Substitutions in a nanobody against a Thermotoga eL8-family protein

The target is the ribosomal protein eL8/eL30/eS12/Gadd45 domain-containing protein from Thermotoga.

Target sequence: MEDQIRRKVYSYIGFAVRARKIVFGKERIRAYIRSPREKKLIIIAEDTSERMKRDTIMRCENKKVPYVIMFSKEELGRLLDKPAVSVIGLEEDNLIDAILGMVK

Starting nanobody, numbered sequentially along the chain: EVQLVESGGRLVRTGGSLRLSCAASGLTSGSNIMSWFRQAPGKEREVVADIVMDADLSWHADFVKGRFTISRDNAKNTVYLQMNSLKPEDTAVYYCAREGFEDLLKSYHWGQGTQVTVSS

Backbone model:
Amino acid sequence: MEDQIRRKVYSYIGFAVRARKIVFGKERIRAYIRSPREKKLIIIAEDTSERMKRDTIMRCENKKVPYVIMFSKEELGRLLDKPAVSVIGLEEDNLIDAILGMVK
Amino acid sequence: EVQLVESGGRLVRTGGSLRLSCAASGLTSGSNIMSWFRQAPGKEREVVADIVMDADLSWHADFVKGRFTISRDNAKNTVYLQMNSLKPEDTAVYYCAREGFEDLLKSYHWGQGTQVTVSS
């Protein structure tokens, strides 16, 4: 069951990448968290450094942005054709709702 | 197991329209993304459109944007591809596919395909 949810979330992130509805990169993530978008979701890789994890979580909580900790940096990187990616943000409201409905 | 059956492919004239259907059976829990691919003779399969079956989300490749529309009827477990303004270069076997992942490596369940031929 949890493996099934994990696979579904991964596929939805892959869809978002194809649709160009993904944000990654330290400065882009910070701007995304601050942005006036109504719906946001941050995904933090499980093996992100503790310092980056705490900083990202604090920024999300200050702006009431939901976040989940899921996948490795390598797994997120694979979707973006990068060796590793620590943090991503989603830019598609319906996909954010679908993912939050699965992981809560 | 999962079975995908495409239908609706036929010969049409340039500028014509055609609607493809993909009936799904044996679906299990997994990815809810269905796709249309096409393969012209001597070419690799290429993705045409995707749809998230449990959300109001679709994506279309640039080479078909404005001409093709993917849609779904969840009550019938069916996915459609409405193809308008057809060109000879749209001639291909069209495949319905369901996206899956094995250990987070992408995989597909394929239908048998339906031939679309666009004449000048």

All structures and outcomes here come from computation, not from laboratory measurement.

In round 1, the G30→D variant is built from the starting design and is predicted to be the stronger binder. Glycine at this CDR1 position has no steady partner, whereas aspartate forms a salt bridge with target R7, a pairing of charges that plausibly explains the gain. Elsewhere, binder N32 settles against target K8 and Y12, binder V47 meets target R18, and binder I33 leaves target S11. This variant becomes the working design.

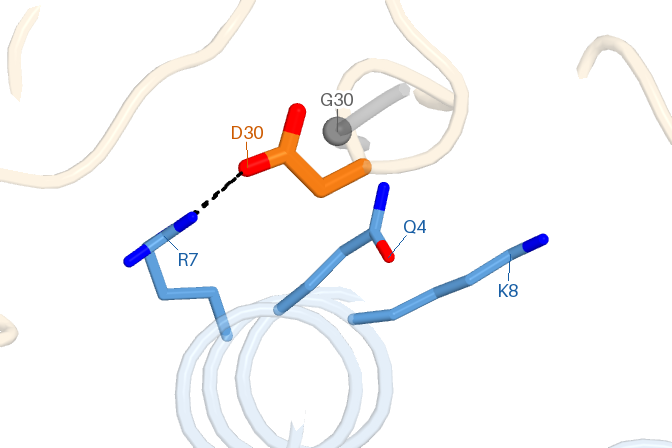
G30→D is shown with the old side chain in gray, the new in orange, and target Q4, R7 and K8 in blue. In every panel, a dashed line is a polar contact in that particular model; a bond that most other predictions lack is treated as absent in the text.

Round 2 tries I33→V/L104→D, which, per the model, probably impairs recognition of the target. In the working design, I33 in CDR1 touches target F15, and L104 in CDR3 lies among target R7, Y10, F71 and E75. The variant cannot be placed reliably, so its contacts are unknown. A carboxylate should be costly between aromatic rings and a glutamate, but this round cannot separate the substitutions. Neither is kept.

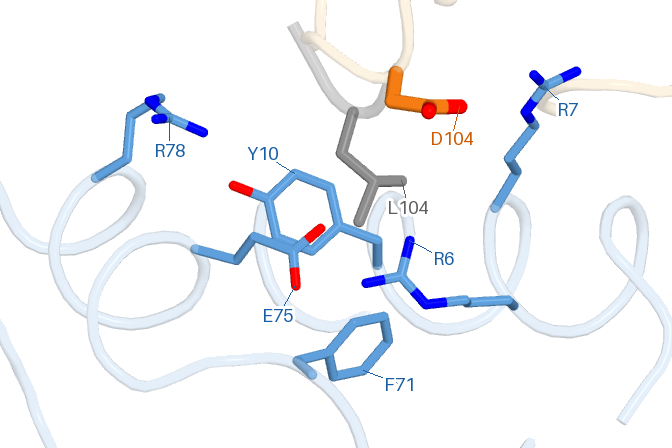
L104→D is shown with target R6, R7, Y10, F71, E75 and R78.

In round 3, N32→Y probably leaves the modelled nanobody binding more tightly. The CDR1 asparagine lies against target K8 and Y12 and hydrogen-bonds to S11. Tyrosine instead stretches along target R7, K8 and S11 and hydrogen-bonds to the backbone of Q4, while binder F101 loses touch with target R7. The ring may offer this helix a better nonpolar surface. Y32 joins the working design.

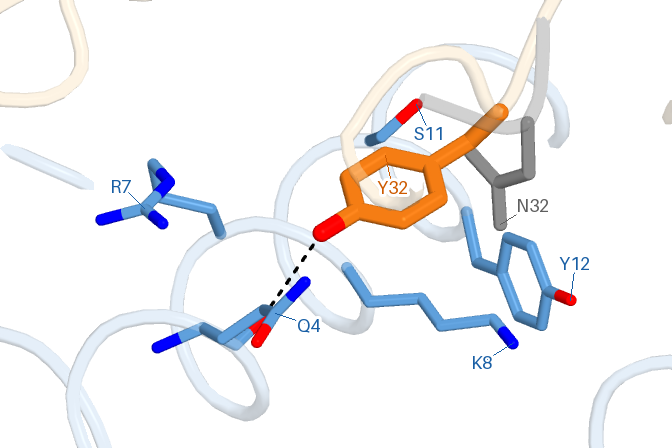
N32→Y is shown with target Q4, R7, K8, S11 and Y12.

For round 4, E99→Y, the prediction is greatly impaired binding. This CDR3 glutamate only grazes target S11, while tyrosine presses against target R18. In CDR1, D30 and Y32 lose their hydrogen bonds to target Q4. Replacing a negative charge near arginine with a bulky ring may unsettle the wider fit, and E99 stays.

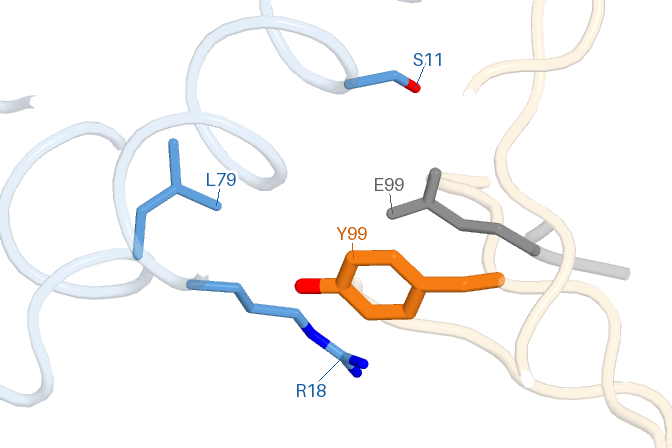
E99→Y is shown with target S11, R18 and L79.

Round 5 introduces D54→L, which in silico should sharply lower affinity. The CDR2 aspartate makes a salt bridge with target K8 and a hydrogen bond to target Y12. A leucine side chain can supply neither, which may be why no dependable complex emerges. The working design keeps D54.

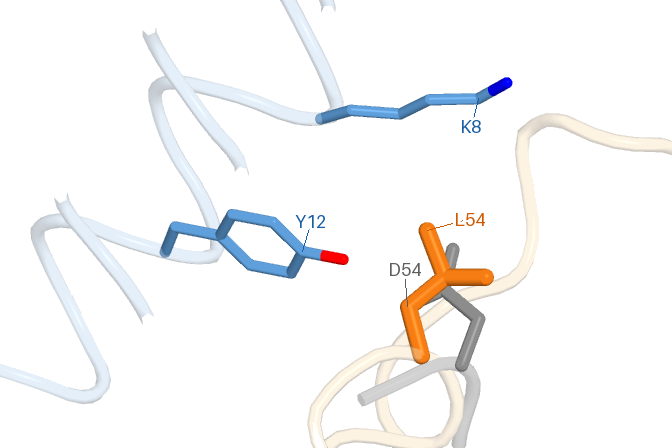
D54→L is shown with target K8 and Y12.

Swap in L57→A/F101→Y for round 6, and the nanobody ends up a far stronger predicted binder. In CDR2, alanine retains leucine's contacts with target F15 and L95 but gives up E92 and N94. In CDR3, tyrosine retains phenylalanine's contacts with target Y10 and S11 and adds L79. Binder V52 now reaches target L95 and binder E99 forms a salt bridge with target R18, although CDR1 loses some contact with target Q4 and R7. Less bulk on one loop and more reach on the other may seat the nanobody better, but neither substitution can be credited alone. Both are carried forward.

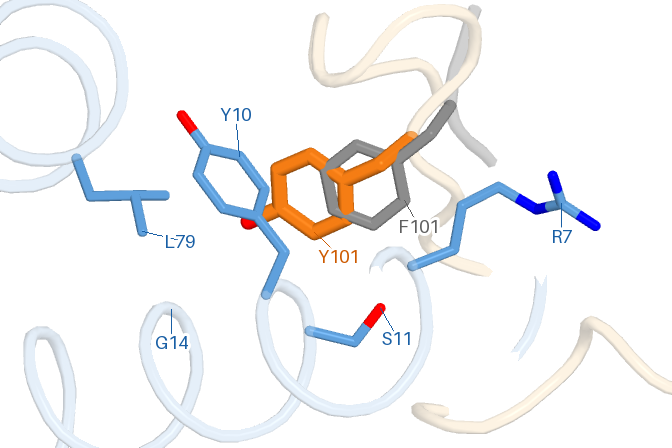
F101→Y is shown with target R7, Y10, S11, G14 and L79.

Round 7 builds V52→P from this new working design, and it is computed to be much the weaker binder. The CDR2 valine nestles against target Y12, F15 and L95. Proline keeps the aromatic partners but misses L95. Binder A57 also loses target L95, and binder Y101 loses target L79. Proline's constrained backbone may reshape the loop, and V52 is retained.

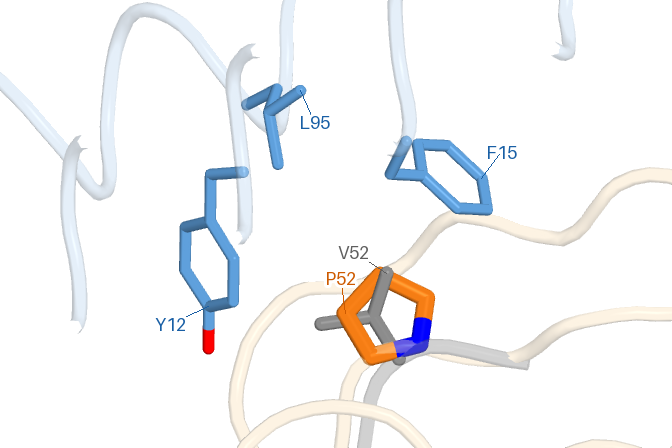
V52→P is shown with target Y12, F15 and L95.

According to the model, V52→I in round 8 probably impairs recognition. Isoleucine touches the same target residues as valine, Y12, F15 and L95, while contact with target S11 passes from binder Y32 to I33. These contacts do not clearly explain the loss, though the site may have little room for added bulk. Valine stays.

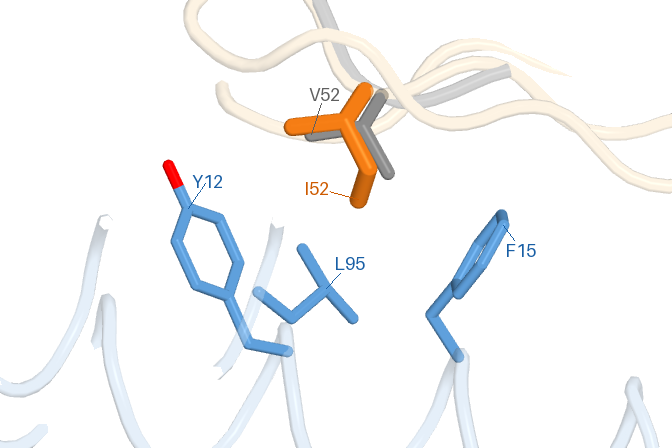
V52→I is shown with target Y12, F15 and L95.

In round 9, Y32→P is expected to leave the nanobody binding about as tightly. Tyrosine by now rests only on target K8 and S11, and proline rests on K8 and Y12. Binder W59 gains a hydrogen bond to the backbone of target R18, while binder E99 loses its salt bridge to that arginine. Gains and losses may roughly cancel, and the working design keeps Y32.

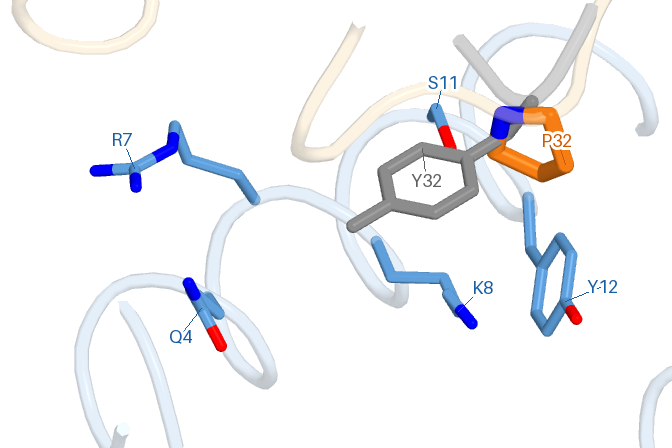
Y32→P is shown with target Q4, R7, K8, S11 and Y12.

The computed result for round 10, V52→W, is severely impaired binding. Valine fits against target Y12, F15 and L95, but the tryptophan variant has no trustworthy arrangement on the target. Together with the isoleucine result, this suggests a hydrophobic site too small for an indole ring. The substitution is dropped.

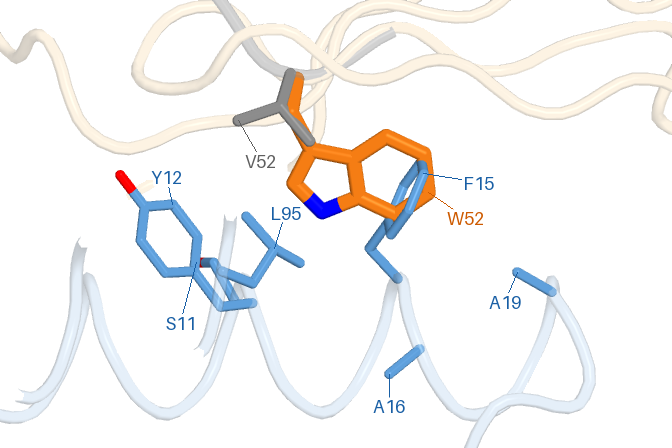
V52→W is laid onto the earlier design's pose, beside target S11, Y12, F15, A16, A19 and L95.

Round 11 combines D50→W/W59→F in CDR2, which in silico should lower affinity greatly. Tryptophan at position 50 keeps contact with target F15 and R18 and adds A19, but cannot make aspartate's salt bridge to R18. Position 59 moves from target F15, R18 and A19 to A19 and E92. The whole nanobody shifts, and binder D30 loses its salt bridge to target R7. Lost charge and relocated bulk could both contribute, and neither substitution is kept.

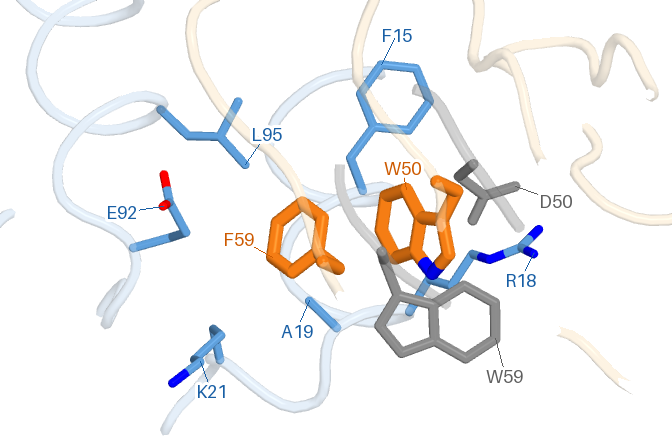
D50→W/W59→F is shown with target F15, R18, A19, K21, E92 and L95.

With D54→F swapped in for round 12, the nanobody ends up a far weaker predicted binder. Phenylalanine merely brushes target Y12, giving up both the hydrogen bond to it and the salt bridge to target K8. A neighboring aromatic ring apparently cannot make up for these polar interactions, so D54 remains.

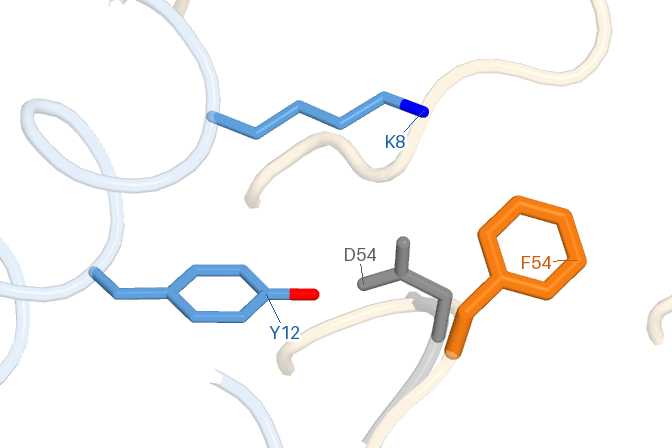
D54→F is shown with target K8 and Y12.

The round 13 variant, D56→N, is predicted to be neither stronger nor weaker than the working design. Aspartate and asparagine at this CDR2 position both make a backbone hydrogen bond with target N94. The negative charge seems dispensable when a similar polar group takes its place. The working design is unchanged.

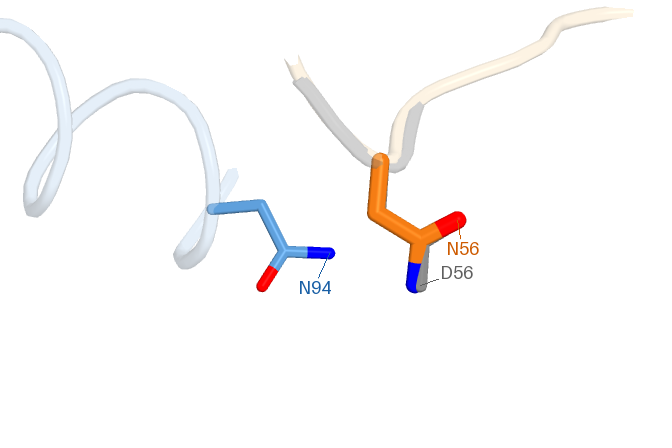
D56→N is shown with target N94.

Round 14 tries A57→S/Y101→K, which, per the model, probably impairs recognition severely. Serine keeps target F15 but trades contact with L95 for a hydrogen bond to E92. Lysine gives up tyrosine's packing against target Y10, S11 and L79, making only a backbone hydrogen bond with R7. Binder D30 and E99 also lose their salt bridges. Either added polarity at 57 or a positive charge replacing the ring at 101 could be responsible. Both are discarded.

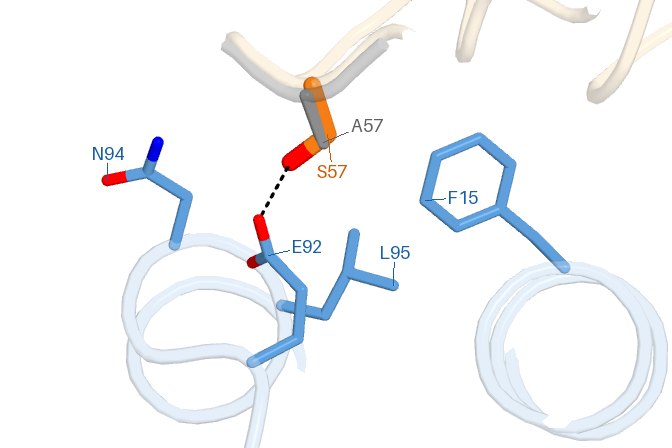
A57→S is shown with target F15, E92, N94 and L95.

In round 15, D54→W probably leaves the modelled nanobody binding far less tightly. Tryptophan skims target Y12 and replaces neither of aspartate's polar links to target K8 and Y12. Leucine, phenylalanine and tryptophan all fare badly here, suggesting a need for a small, charged hydrogen-bond acceptor. D54 is kept.

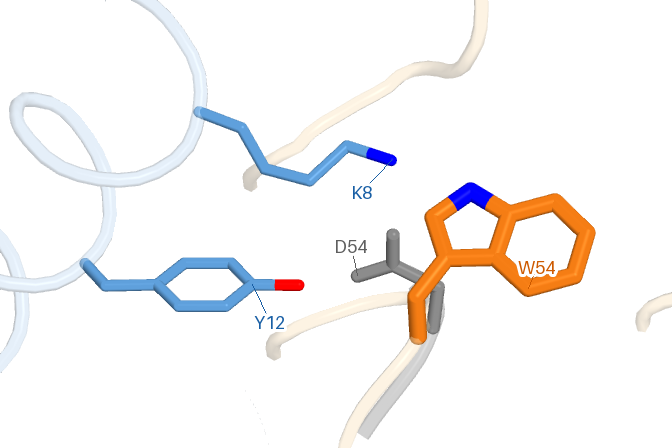
D54→W is shown with target K8 and Y12.

For D56→L in round 16, the model returns impaired binding. The backbone hydrogen bond with target N94 survives, so the contacts do not account for the result. Since asparagine is tolerated, the loop may prefer a small polar residue for its shape or its exposure to water. Aspartate stays.

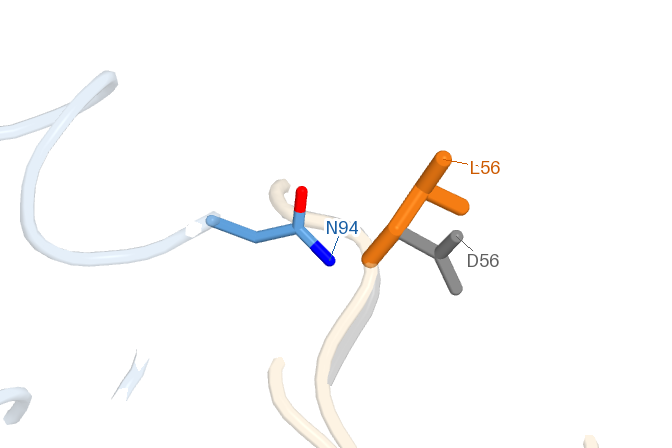
D56→L is shown with target N94.

Round 17 introduces L104→Y, which in silico should leave affinity about the same. Tyrosine preserves leucine's contacts with target Y10, F71 and E75, but loses R7 and the backbone hydrogen bond with R78. Binder L105 also parts from target R78. This patch seems to accept either an aliphatic or an aromatic group, and the working design keeps L104.

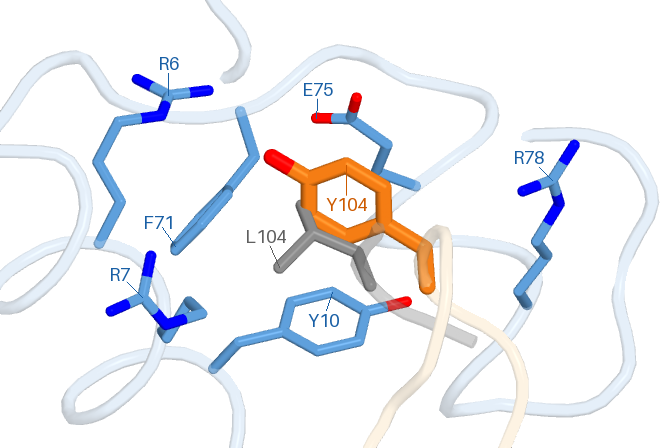
L104→Y is shown with target R6, R7, Y10, F71, E75 and R78.

Swap in I33→V alone for round 18, and the nanobody is predicted to bind much like the working design. Isoleucine rests against target F15, whereas the shorter valine only brushes target S11 and F15, and binder Y32 regains target R7. This tolerance points to L104→D as the likelier cause of the loss in round 2, although the surrounding sequence has since changed. I33 remains.

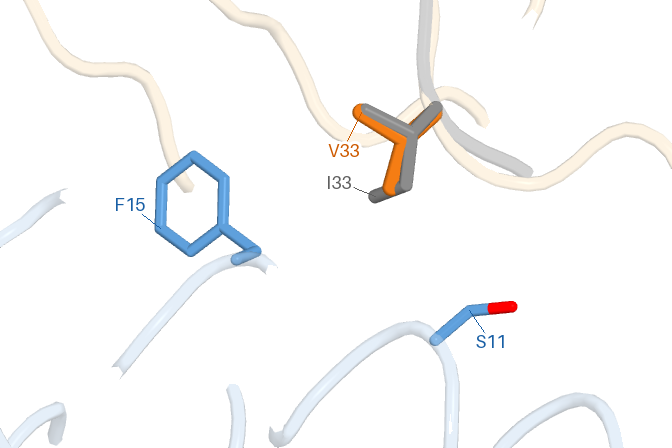
I33→V is shown with target S11 and F15.

In round 19, the S58→I/Y101→I variant is built from the working design and is computed to be the weaker binder. Position 58 in CDR2 scarcely reaches target F15 with either side chain. Isoleucine at 101 keeps target Y10 and S11 but exchanges L79 for R7. Binder E99 loses its salt bridge to target R18, although binder K106 no longer holds a like charge near that arginine. Loss of the ring is a plausible cause, but it is not isolated here. Neither substitution is kept.

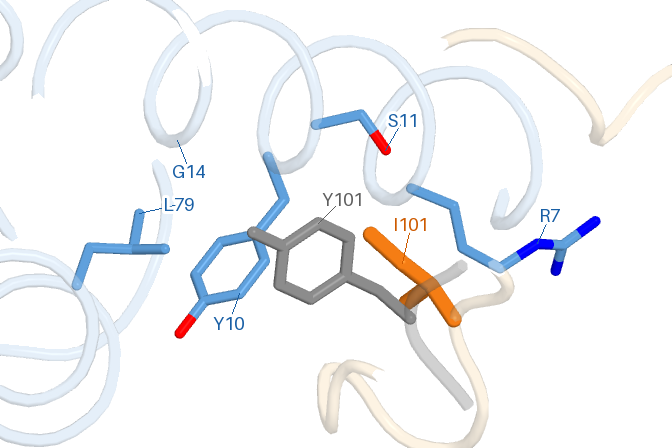
Y101→I is shown with target R7, Y10, S11, G14 and L79.

The best design overall is the working design from round 6, carrying G30→D/N32→Y/L57→A/F101→Y. It is predicted to bind far better than the starting design, and its interface is modelled with confidence.

Final sequence: EVQLVESGGRLVRTGGSLRLSCAASGLTSDSYIMSWFRQAPGKEREVVADIVMDADASWHADFVKGRFTISRDNAKNTVYLQMNSLKPEDTAVYYCAREGYEDLLKSYHWGQGTQVTVSS

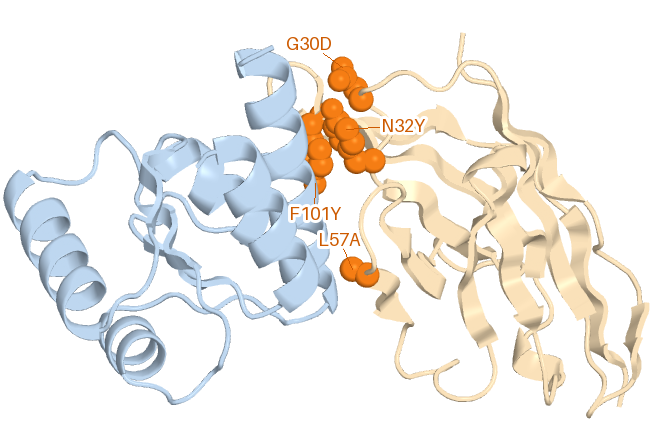
The final complex is shown with the target in pale blue, the nanobody in pale orange, and side chains that differ from the start as orange spheres.

Against this target, the predictions favor a binder that meets basic residues with acidic ones. Binder D30 pairs with target R7, binder D54 with target K8, binder D50 and E99 with target R18, and the untested framework residue D62 with target R20. Single substitutions support the acids at 30, 54 and 99 most directly.

The predictions also favor nonpolar contacts of closely matched size. Target Y12, F15 and L95 are best served by valine at binder position 52, with binder I33, A57 and W59 helping to cover F15. Alanine at 57 and tyrosine at 101 are favored as a pair, the tyrosine spanning target Y10, S11 and L79. Position 104 takes leucine or tyrosine against target Y10 and F71. There is some freedom elsewhere in the binder: tyrosine or proline at 32, isoleucine or valine at 33, and aspartate or asparagine at 56.

The changes to avoid, by these predictions, are hydrophobic residues at 54, proline or anything larger than valine at 52, leucine at 56 and tyrosine at 99. Paired substitutions add less certain warnings against aspartate at 104, removing the ring at 101, and replacing D50 and W59 together.